# Point mutations in a minibinder against a Bacteroidales redoxin domain-containing protein

The target was a redoxin domain-containing protein from Bacteroidales.

Target sequence: MKTKYLLLSVVFAAFLSSSMPQGSHSLEIGSEAPAIELSSDAVIKNLDMLNGKYVLVNFWSAADARSRINNKRLADLSASLPADKIAFVSICTDTDTTIADEILKADNVPADIIYLSAADTTPQVTEDFQTETGLRSFLIDPFGNLSAVSPSNETINSKIFN

Starting binder sequence: MTEKQRKILKYLKKFLKSLAEDFELTEEQKEKIKEISKSLDKSLETGKPEEVLKEVKEFLKDLQKDLPDPIKNNINFFIKLADEVLEEQKQ

This is the structural model for those sequences.
């Protein structure tokens, strides 16, 4: 592939390179976080707005009680924090987002969040973040390394300001 | 039954399973969830949601009394969805 796809996001293995470690997407603190790869059909064309920031990612489903609670909590927290330090990415794992869209409105989730559906991401994303074993949230540092799994508000605040 | 109504019943089944997995429910409550889940499956087959949705509503209203405040919003949303289906059946 001769075309340069220069992605400056620390969340993504932004280089389309065969040099990435094979099978190394562990969810251990300090390891390189999995990439959030967008599908060719994604409404959002790139995630460059994440560059240089902490990235808070929440995987959720309209039918999953805890992940929905976390989605609202983390959206509100991110909205209260400096936008140059942290970004929130909401990833709904539902195939059909009709109910999930109603939930975002009913929960008064800010309309300007980065909201991705299963159609917006590659299937590798849900596999690499191990969503089949549980829908969780992840804090990724500006260098693309996993900083926390299922962090509390206190943990997120501590990481961002310290 | 409309396509949207079928989606609501499927989501109610998954939501009940999520509650049983994420919270400390009594064995009686877990058994009731299993019974309601079977009734939801039957309603999806027959296209007749009214009886099971009334049962789901009653169960969720009772269950939420024992659950923390954040989950009550989840429950109220699904009760509202069940009410919408029931109201549509009156037309």

All structures and binding outcomes described here were computed rather than measured experimentally.

## Candidate 1: p.Phe77Tyr

Binder Phe77, in helix 4, lay against target Arg68, Ile99, Glu102, Ile103 and Ala106, and the mutation added a hydroxyl to its ring. Predicted affinity was severely compromised, so the starting sequence remained the working design. The variant could not be placed reliably on the target, leaving no contacts to interpret. The hydroxyl may have been costly to accommodate in this partly hydrophobic patch.

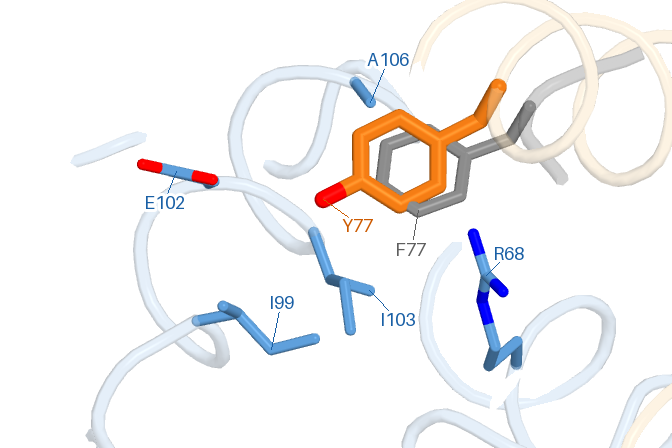
Binder p.Phe77Tyr, with the old side chain in gray, the new one in orange, and target Arg68, Ile99, Glu102, Ile103 and Ala106 in blue. Throughout, dashed lines are the polar contacts of just the one model drawn; the text goes by what most predictions agree on, which may be fewer bonds.

## Candidate 2: p.Phe15Met

Binder Phe15, in helix 1, only grazed target Ala63 and Ala65. Carrying p.Phe15Met, the binder was predicted to be weaker than the working design, and the mutation was dropped. Methionine brushed only target Ala63, while contact with target Ala65 passed from binder Ile71 to binder Asn74. A flexible chain probably filled this space less well than a ring.

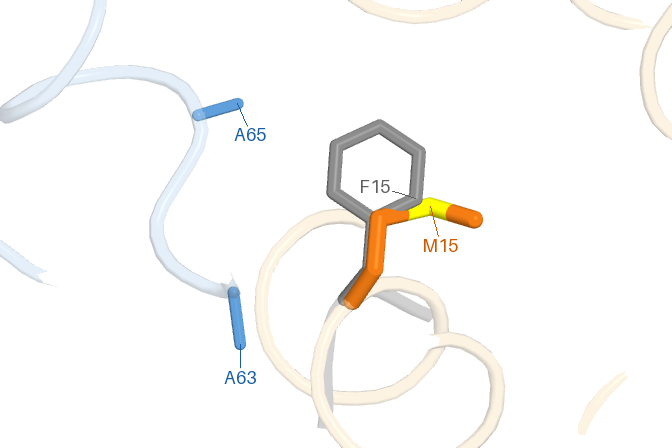
Binder p.Phe15Met beside target Ala63 and Ala65.

## Candidate 3: p.Phe15Tyr

Binder Phe15, with its marginal reach to target Ala63 and Ala65, was changed to tyrosine. The binder was now predicted to engage the target more readily, and this candidate became the working design. Tyr15 rested against both alanines, and the backbone of binder Asn74 gained a hydrogen bond to target Arg68. The new hydroxyl showed no hydrogen bond to the target, suggesting that the benefit came from a closer fit of the longer aromatic side chain.

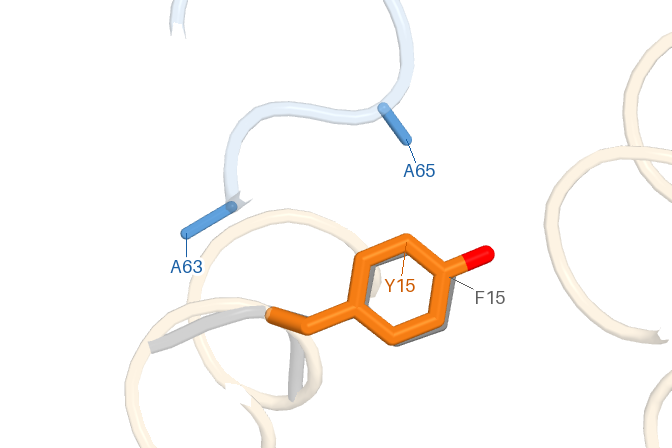
Binder p.Phe15Tyr beside target Ala63 and Ala65.

## Candidate 4: p.Asn74Gln

Binder Asn74, in helix 4, touched target Ala65 and Arg68, hydrogen bonding to the alanine's backbone and to the arginine. Predicted affinity improved with p.Asn74Gln, which joined p.Phe15Tyr in the working design. Gln74 kept both packing contacts and the bond to Ala65, but not the bonds to Arg68. Binder Phe77 and Leu81 also lost contact with target Ile99. These losses did not explain the gain, although the longer amide may have reached the target backbone with less strain.

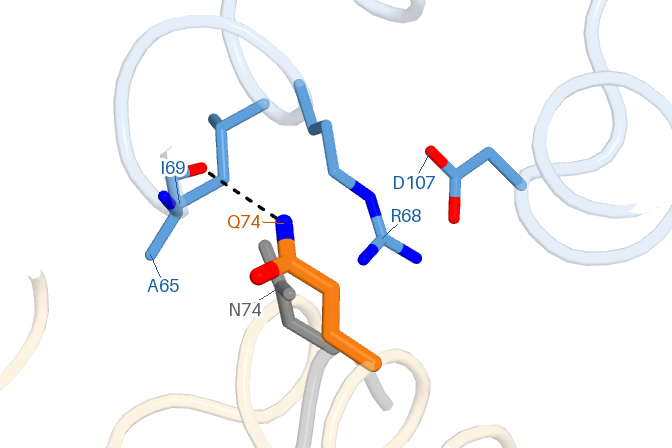
Binder p.Asn74Gln with target Ala65, Arg68, Ile69 and Asp107.

## Candidate 5: p.Lys4Arg

Binder Lys4, in helix 1, had paired with target Glu102 in the starting model but had no consistent partner in the working design. Carrying p.Lys4Arg, the binder was expected to bind about equally well, so lysine stayed. Arg4 formed a salt bridge with target Glu102. Such pairs often yield little when water competes for both charges, which may have been the case here.

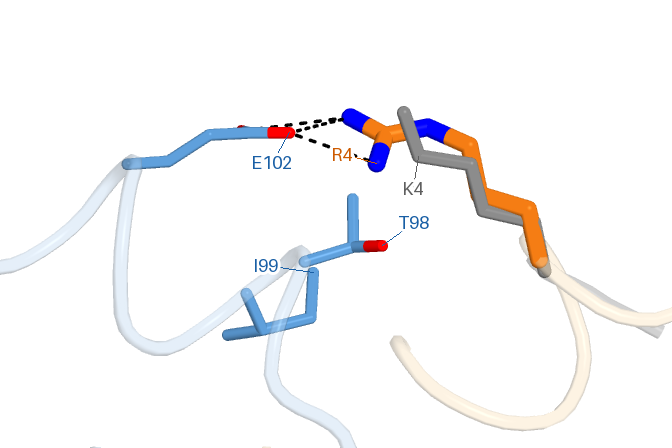
Binder p.Lys4Arg with target Thr98, Ile99 and Glu102.

## Candidate 6: p.Asp22Gly

Binder Asp22, in helix 1, sat near the like charge of target Asp64, leaned on target Arg66 and hydrogen bonded to that arginine through its own backbone. With p.Asp22Gly, modelled binding was much as before, and the mutation was not retained. Glycine preserved the backbone bond, and binder Ser18 gained a hydrogen bond to the backbone of target Ala63. Any relief from charge repulsion may have been offset by lost packing or by glycine's low helix propensity.

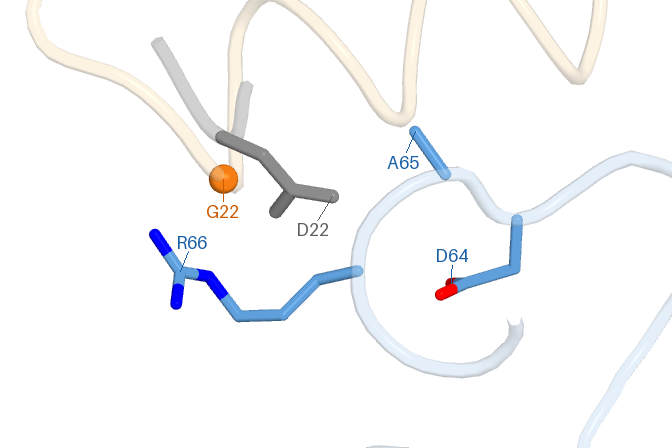
Binder p.Asp22Gly with target Asp64, Ala65 and Arg66.

## Candidate 7: p.Pro70Ala

Binder Pro70, in helix 4, rested on target Ile69. Predicted affinity for p.Pro70Ala was essentially unaltered, and the working design stood. Alanine made the same contact, while binder Tyr11 lost touch with target Ala63. Either small nonpolar side chain seemed sufficient beside the isoleucine.

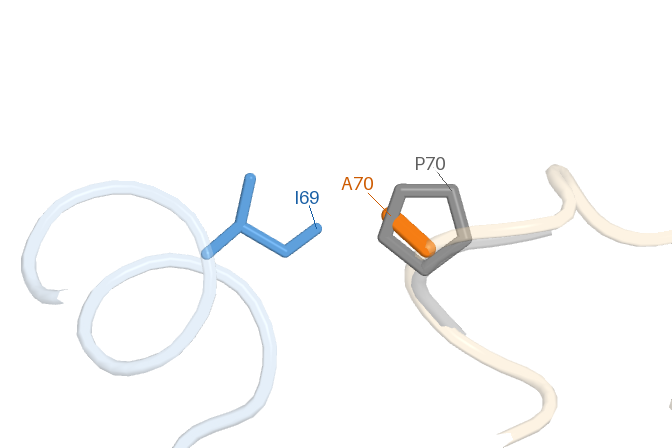
Binder p.Pro70Ala beside target Ile69.

## Candidate 8: p.Ile71Met

Binder Ile71, in helix 4, also contacted target Ile69. With methionine in its place, the binder was predicted to be weaker than the working design, so isoleucine was kept. Met71 reached target Ala65 as well as Ile69, and binder Phe23 also met that alanine. The added contacts did not account for the decline. One possibility was that the more rigid, branched isoleucine better supported the local packing.

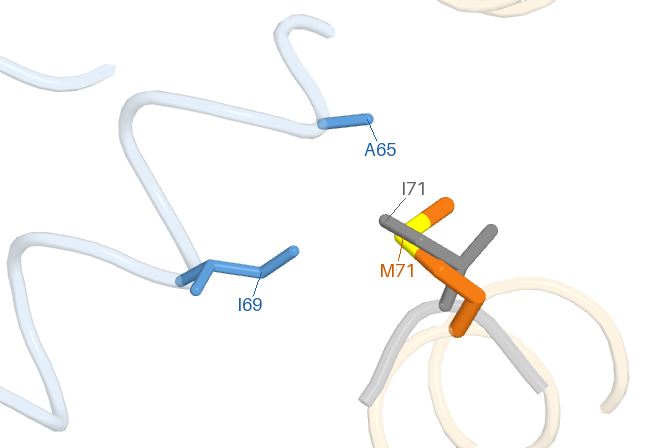
Binder p.Ile71Met with target Ala65 and Ile69.

## Candidate 9: p.Gln74Tyr

Binder Gln74 hydrogen bonded to the backbone of target Ala65 and lay against that residue and target Arg68. After p.Gln74Tyr, the binder was predicted to engage the target far less readily, and glutamine stayed. Tyr74 contacted target Arg68, Ile69 and Asp107, and its backbone bonded to the arginine. However, the bond to Ala65 disappeared, and binder Tyr15 parted from target Ala63. The bulky ring probably shifted the binder while removing a well-placed amide.

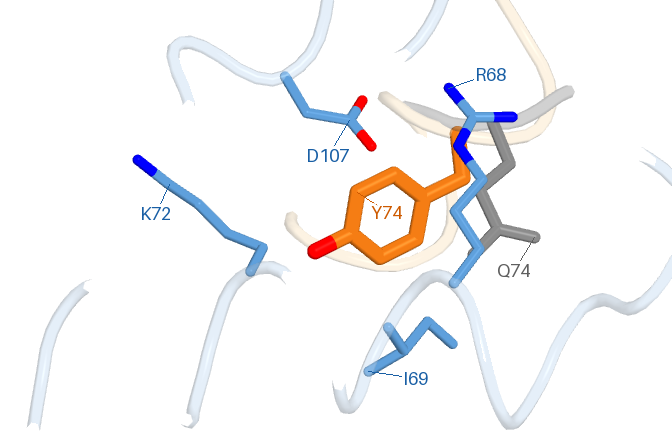
Binder p.Gln74Tyr with target Arg68, Ile69, Lys72 and Asp107, the earlier binder superimposed on the new pose.

## Candidate 10: p.Phe77Leu

In the working design, binder Phe77 touched target Glu102, Ile103 and Ala106. Computed affinity was compromised by p.Phe77Leu, which was discarded. Leucine still met Ile103 and Ala106 but no longer reached Glu102. Together with candidate 1, this suggested that the patch suited a broad, wholly nonpolar ring better than a smaller aliphatic group or a hydroxylated ring.

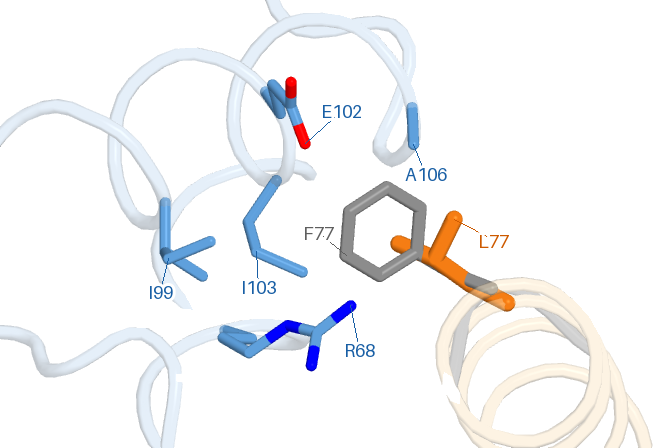
Binder p.Phe77Leu with target Arg68, Ile99, Glu102, Ile103 and Ala106.

## Candidate 11: p.Tyr15Met

Binder Tyr15 spanned target Ala63 and Ala65. Carrying p.Tyr15Met, the binder was expected to be much weaker than the working design, and tyrosine was retained. Met15 contacted only Ala63, and binder Gln74 lost its hydrogen bond to the backbone of target Ala65, although binder Phe77 regained target Ile99. The tyrosine may therefore have both covered the alanines and helped to position the nearby glutamine.

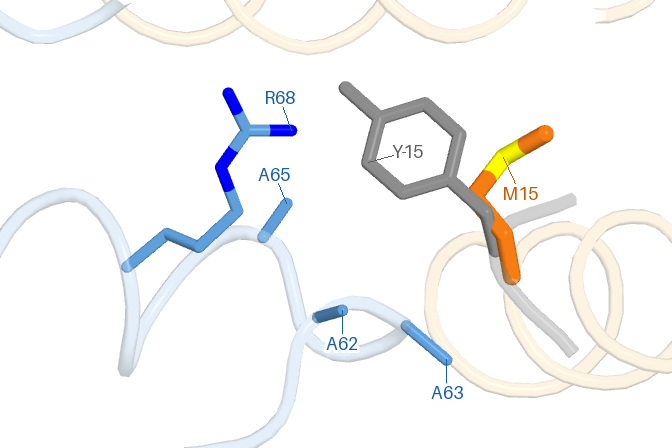
Binder p.Tyr15Met with target Ala62, Ala63, Ala65 and Arg68.

## Candidate 12: p.Ser18Val

Binder Ser18, in helix 1, formed a hydrogen bond to the backbone of target Ala65. With p.Ser18Val, the binder was predicted to engage the target about as before, and serine stayed. Valine gave up that bond and settled against target Asp64, while binder Tyr11 lost contact with target Ala63. Either the serine's bond contributed little, or the new packing made up for it.

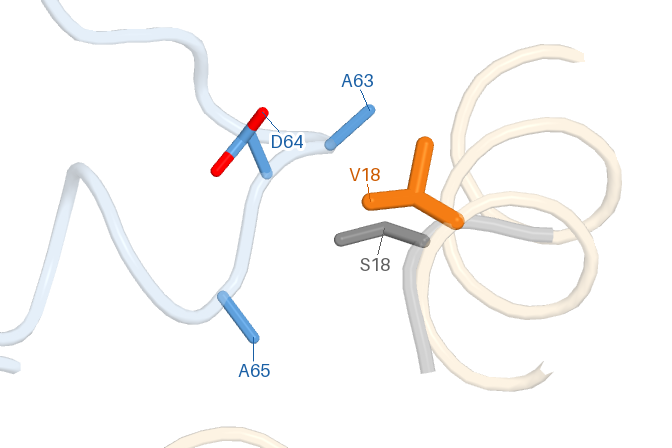
Binder p.Ser18Val with target Ala63, Asp64 and Ala65.

## Candidate 13: p.Tyr15Val

Binder Tyr15, which covered target Ala63 and Ala65, was replaced by the short, branched valine. Predicted affinity fell sharply, and the mutation was rejected. Val15 reached only Ala63. Binder Lys14 lost contact with that alanine, the hydrogen bond from binder Ser18 moved from the backbone of target Ala65 to that of Ala63, and binder Phe23 met target Arg66. Valine was probably too short to bridge the alanines, and helix 1 appeared to resettle.

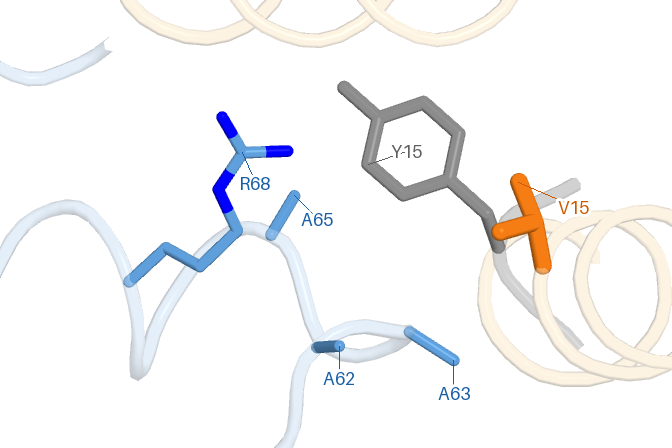
Binder p.Tyr15Val with target Ala62, Ala63, Ala65 and Arg68.

## Candidate 14: p.Lys14Met

Binder Lys14, in helix 1, lay alongside target Ala63. Carrying p.Lys14Met, the binder was predicted to differ little from the working design, which was left unchanged. Methionine preserved the contact, suggesting that it relied on the hydrocarbon portion of lysine and not on its charge.

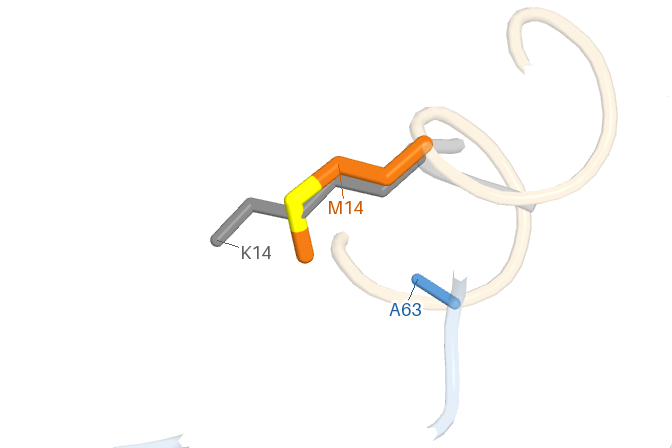
Binder p.Lys14Met beside target Ala63.

## Candidate 15: p.Tyr15Asp

Aspartate was substituted for binder Tyr15, whose ring lay over target Ala63 and Ala65. The binder was then expected to engage the target far less readily, so the mutation was not carried forward. Asp15 made only glancing contact with the two alanines. Besides being short, it presumably paid a penalty for bringing a charge next to methyl groups that could not replace its surrounding water.

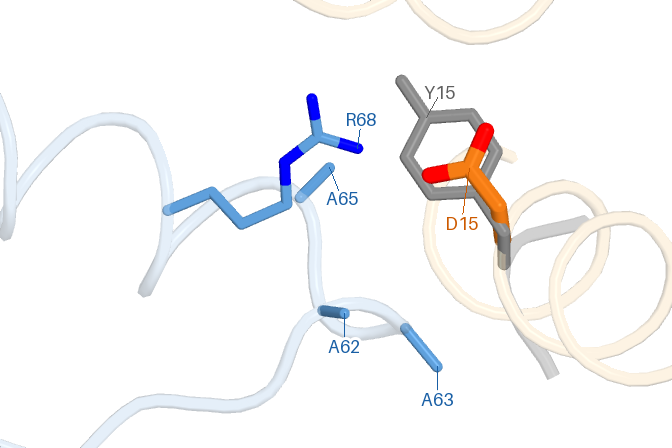
Binder p.Tyr15Asp with target Ala62, Ala63, Ala65 and Arg68.

## Candidate 16: p.Phe78Trp

Binder Phe78, in helix 4, scarcely reached target Ala62 and Arg68. Predicted affinity improved with p.Phe78Trp, and the mutation entered the working design. Trp78 packed against target Ile99. The larger indole ring probably closed a gap beside this hydrophobic side chain, burying surface that phenylalanine had not reached.

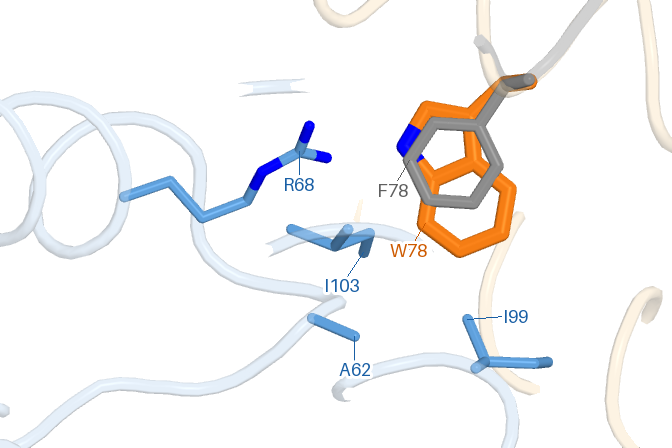
Binder p.Phe78Trp with target Ala62, Arg68, Ile99 and Ile103.

## Candidate 17: p.Tyr15Arg

Binder Tyr15 still rested on target Ala63 and Ala65 in the updated working design. Carrying p.Tyr15Arg, the binder was predicted to be far weaker, and tyrosine remained. No dependable bound arrangement emerged, so contacts could not explain the result. A flexible, charged side chain was plausibly a poor substitute for a flat ring over the alanines.

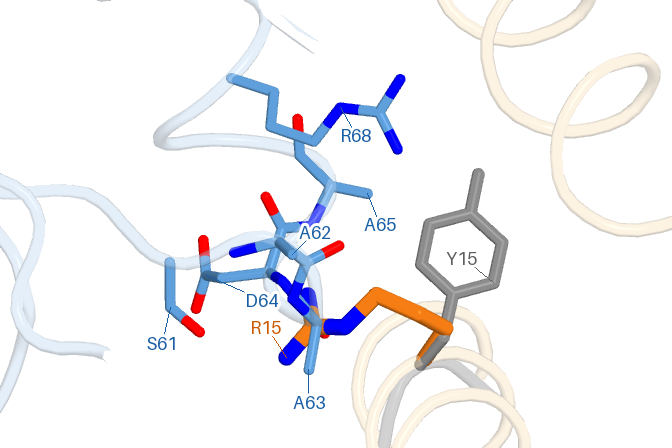
Binder p.Tyr15Arg, superimposed on the earlier design's pose, with target Ser61 through Ala65 and Arg68.

## Final design

The best design carried p.Phe15Tyr/p.Asn74Gln/p.Phe78Trp. It was predicted to bind far better than the starting design, and its interface was modelled with confidence.

Final binder sequence: MTEKQRKILKYLKKYLKSLAEDFELTEEQKEKIKEISKSLDKSLETGKPEEVLKEVKEFLKDLQKDLPDPIKNQINFWIKLADEVLEEQKQ

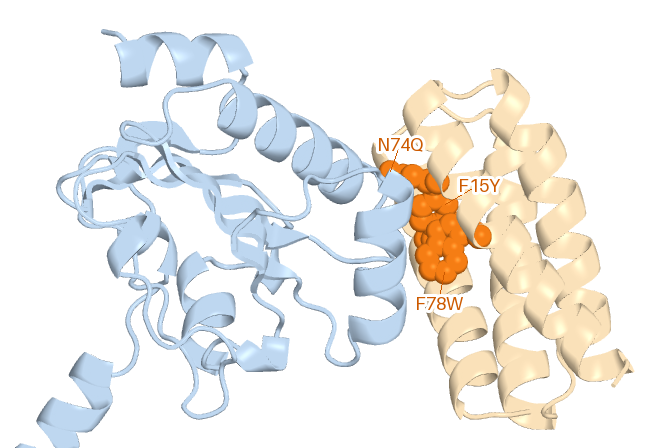
The whole final complex, with the target in pale blue, the binder in pale orange and the side chains of p.Phe15Tyr/p.Asn74Gln/p.Phe78Trp as orange spheres.

## What the predictions favored for this target

The predictions favored modest enlargement of side chains already near the target, with their chemical character preserved. On binder helix 1, position 15 called for an aromatic ring, preferably tyrosine, across target Ala63 and Ala65. On helix 4, position 74 did best with a glutamine amide bonded to the backbone of target Ala65. Phenylalanine at binder position 77 and tryptophan at 78 together covered the hydrophobic patch of target Ile99, Ile103 and Ala106, and isoleucine was preferred at binder position 71, beside target Ile69.

Binder Tyr11 contacted target Ala62, Ala63 and Ile99 and hydrogen bonded to target Asp94 and the backbone of Asp96, while binder Lys7 formed a salt bridge with target Asp96. Neither was mutated, so their importance was inferred from structure alone. Binder positions 4, 14, 18, 22 and 70 each tolerated the one substitution tried, and neither adding a salt bridge nor removing a like-charge pairing brought a predicted gain.

The predictions argued against methionine, valine or a charged residue at binder position 15, methionine at 71, tyrosine at 74, and leucine or tyrosine at 77. Extra contacts alone were a poor guide: the favored binder combined closely fitting rings on the target's nonpolar surfaces with an amide placed to meet its backbone.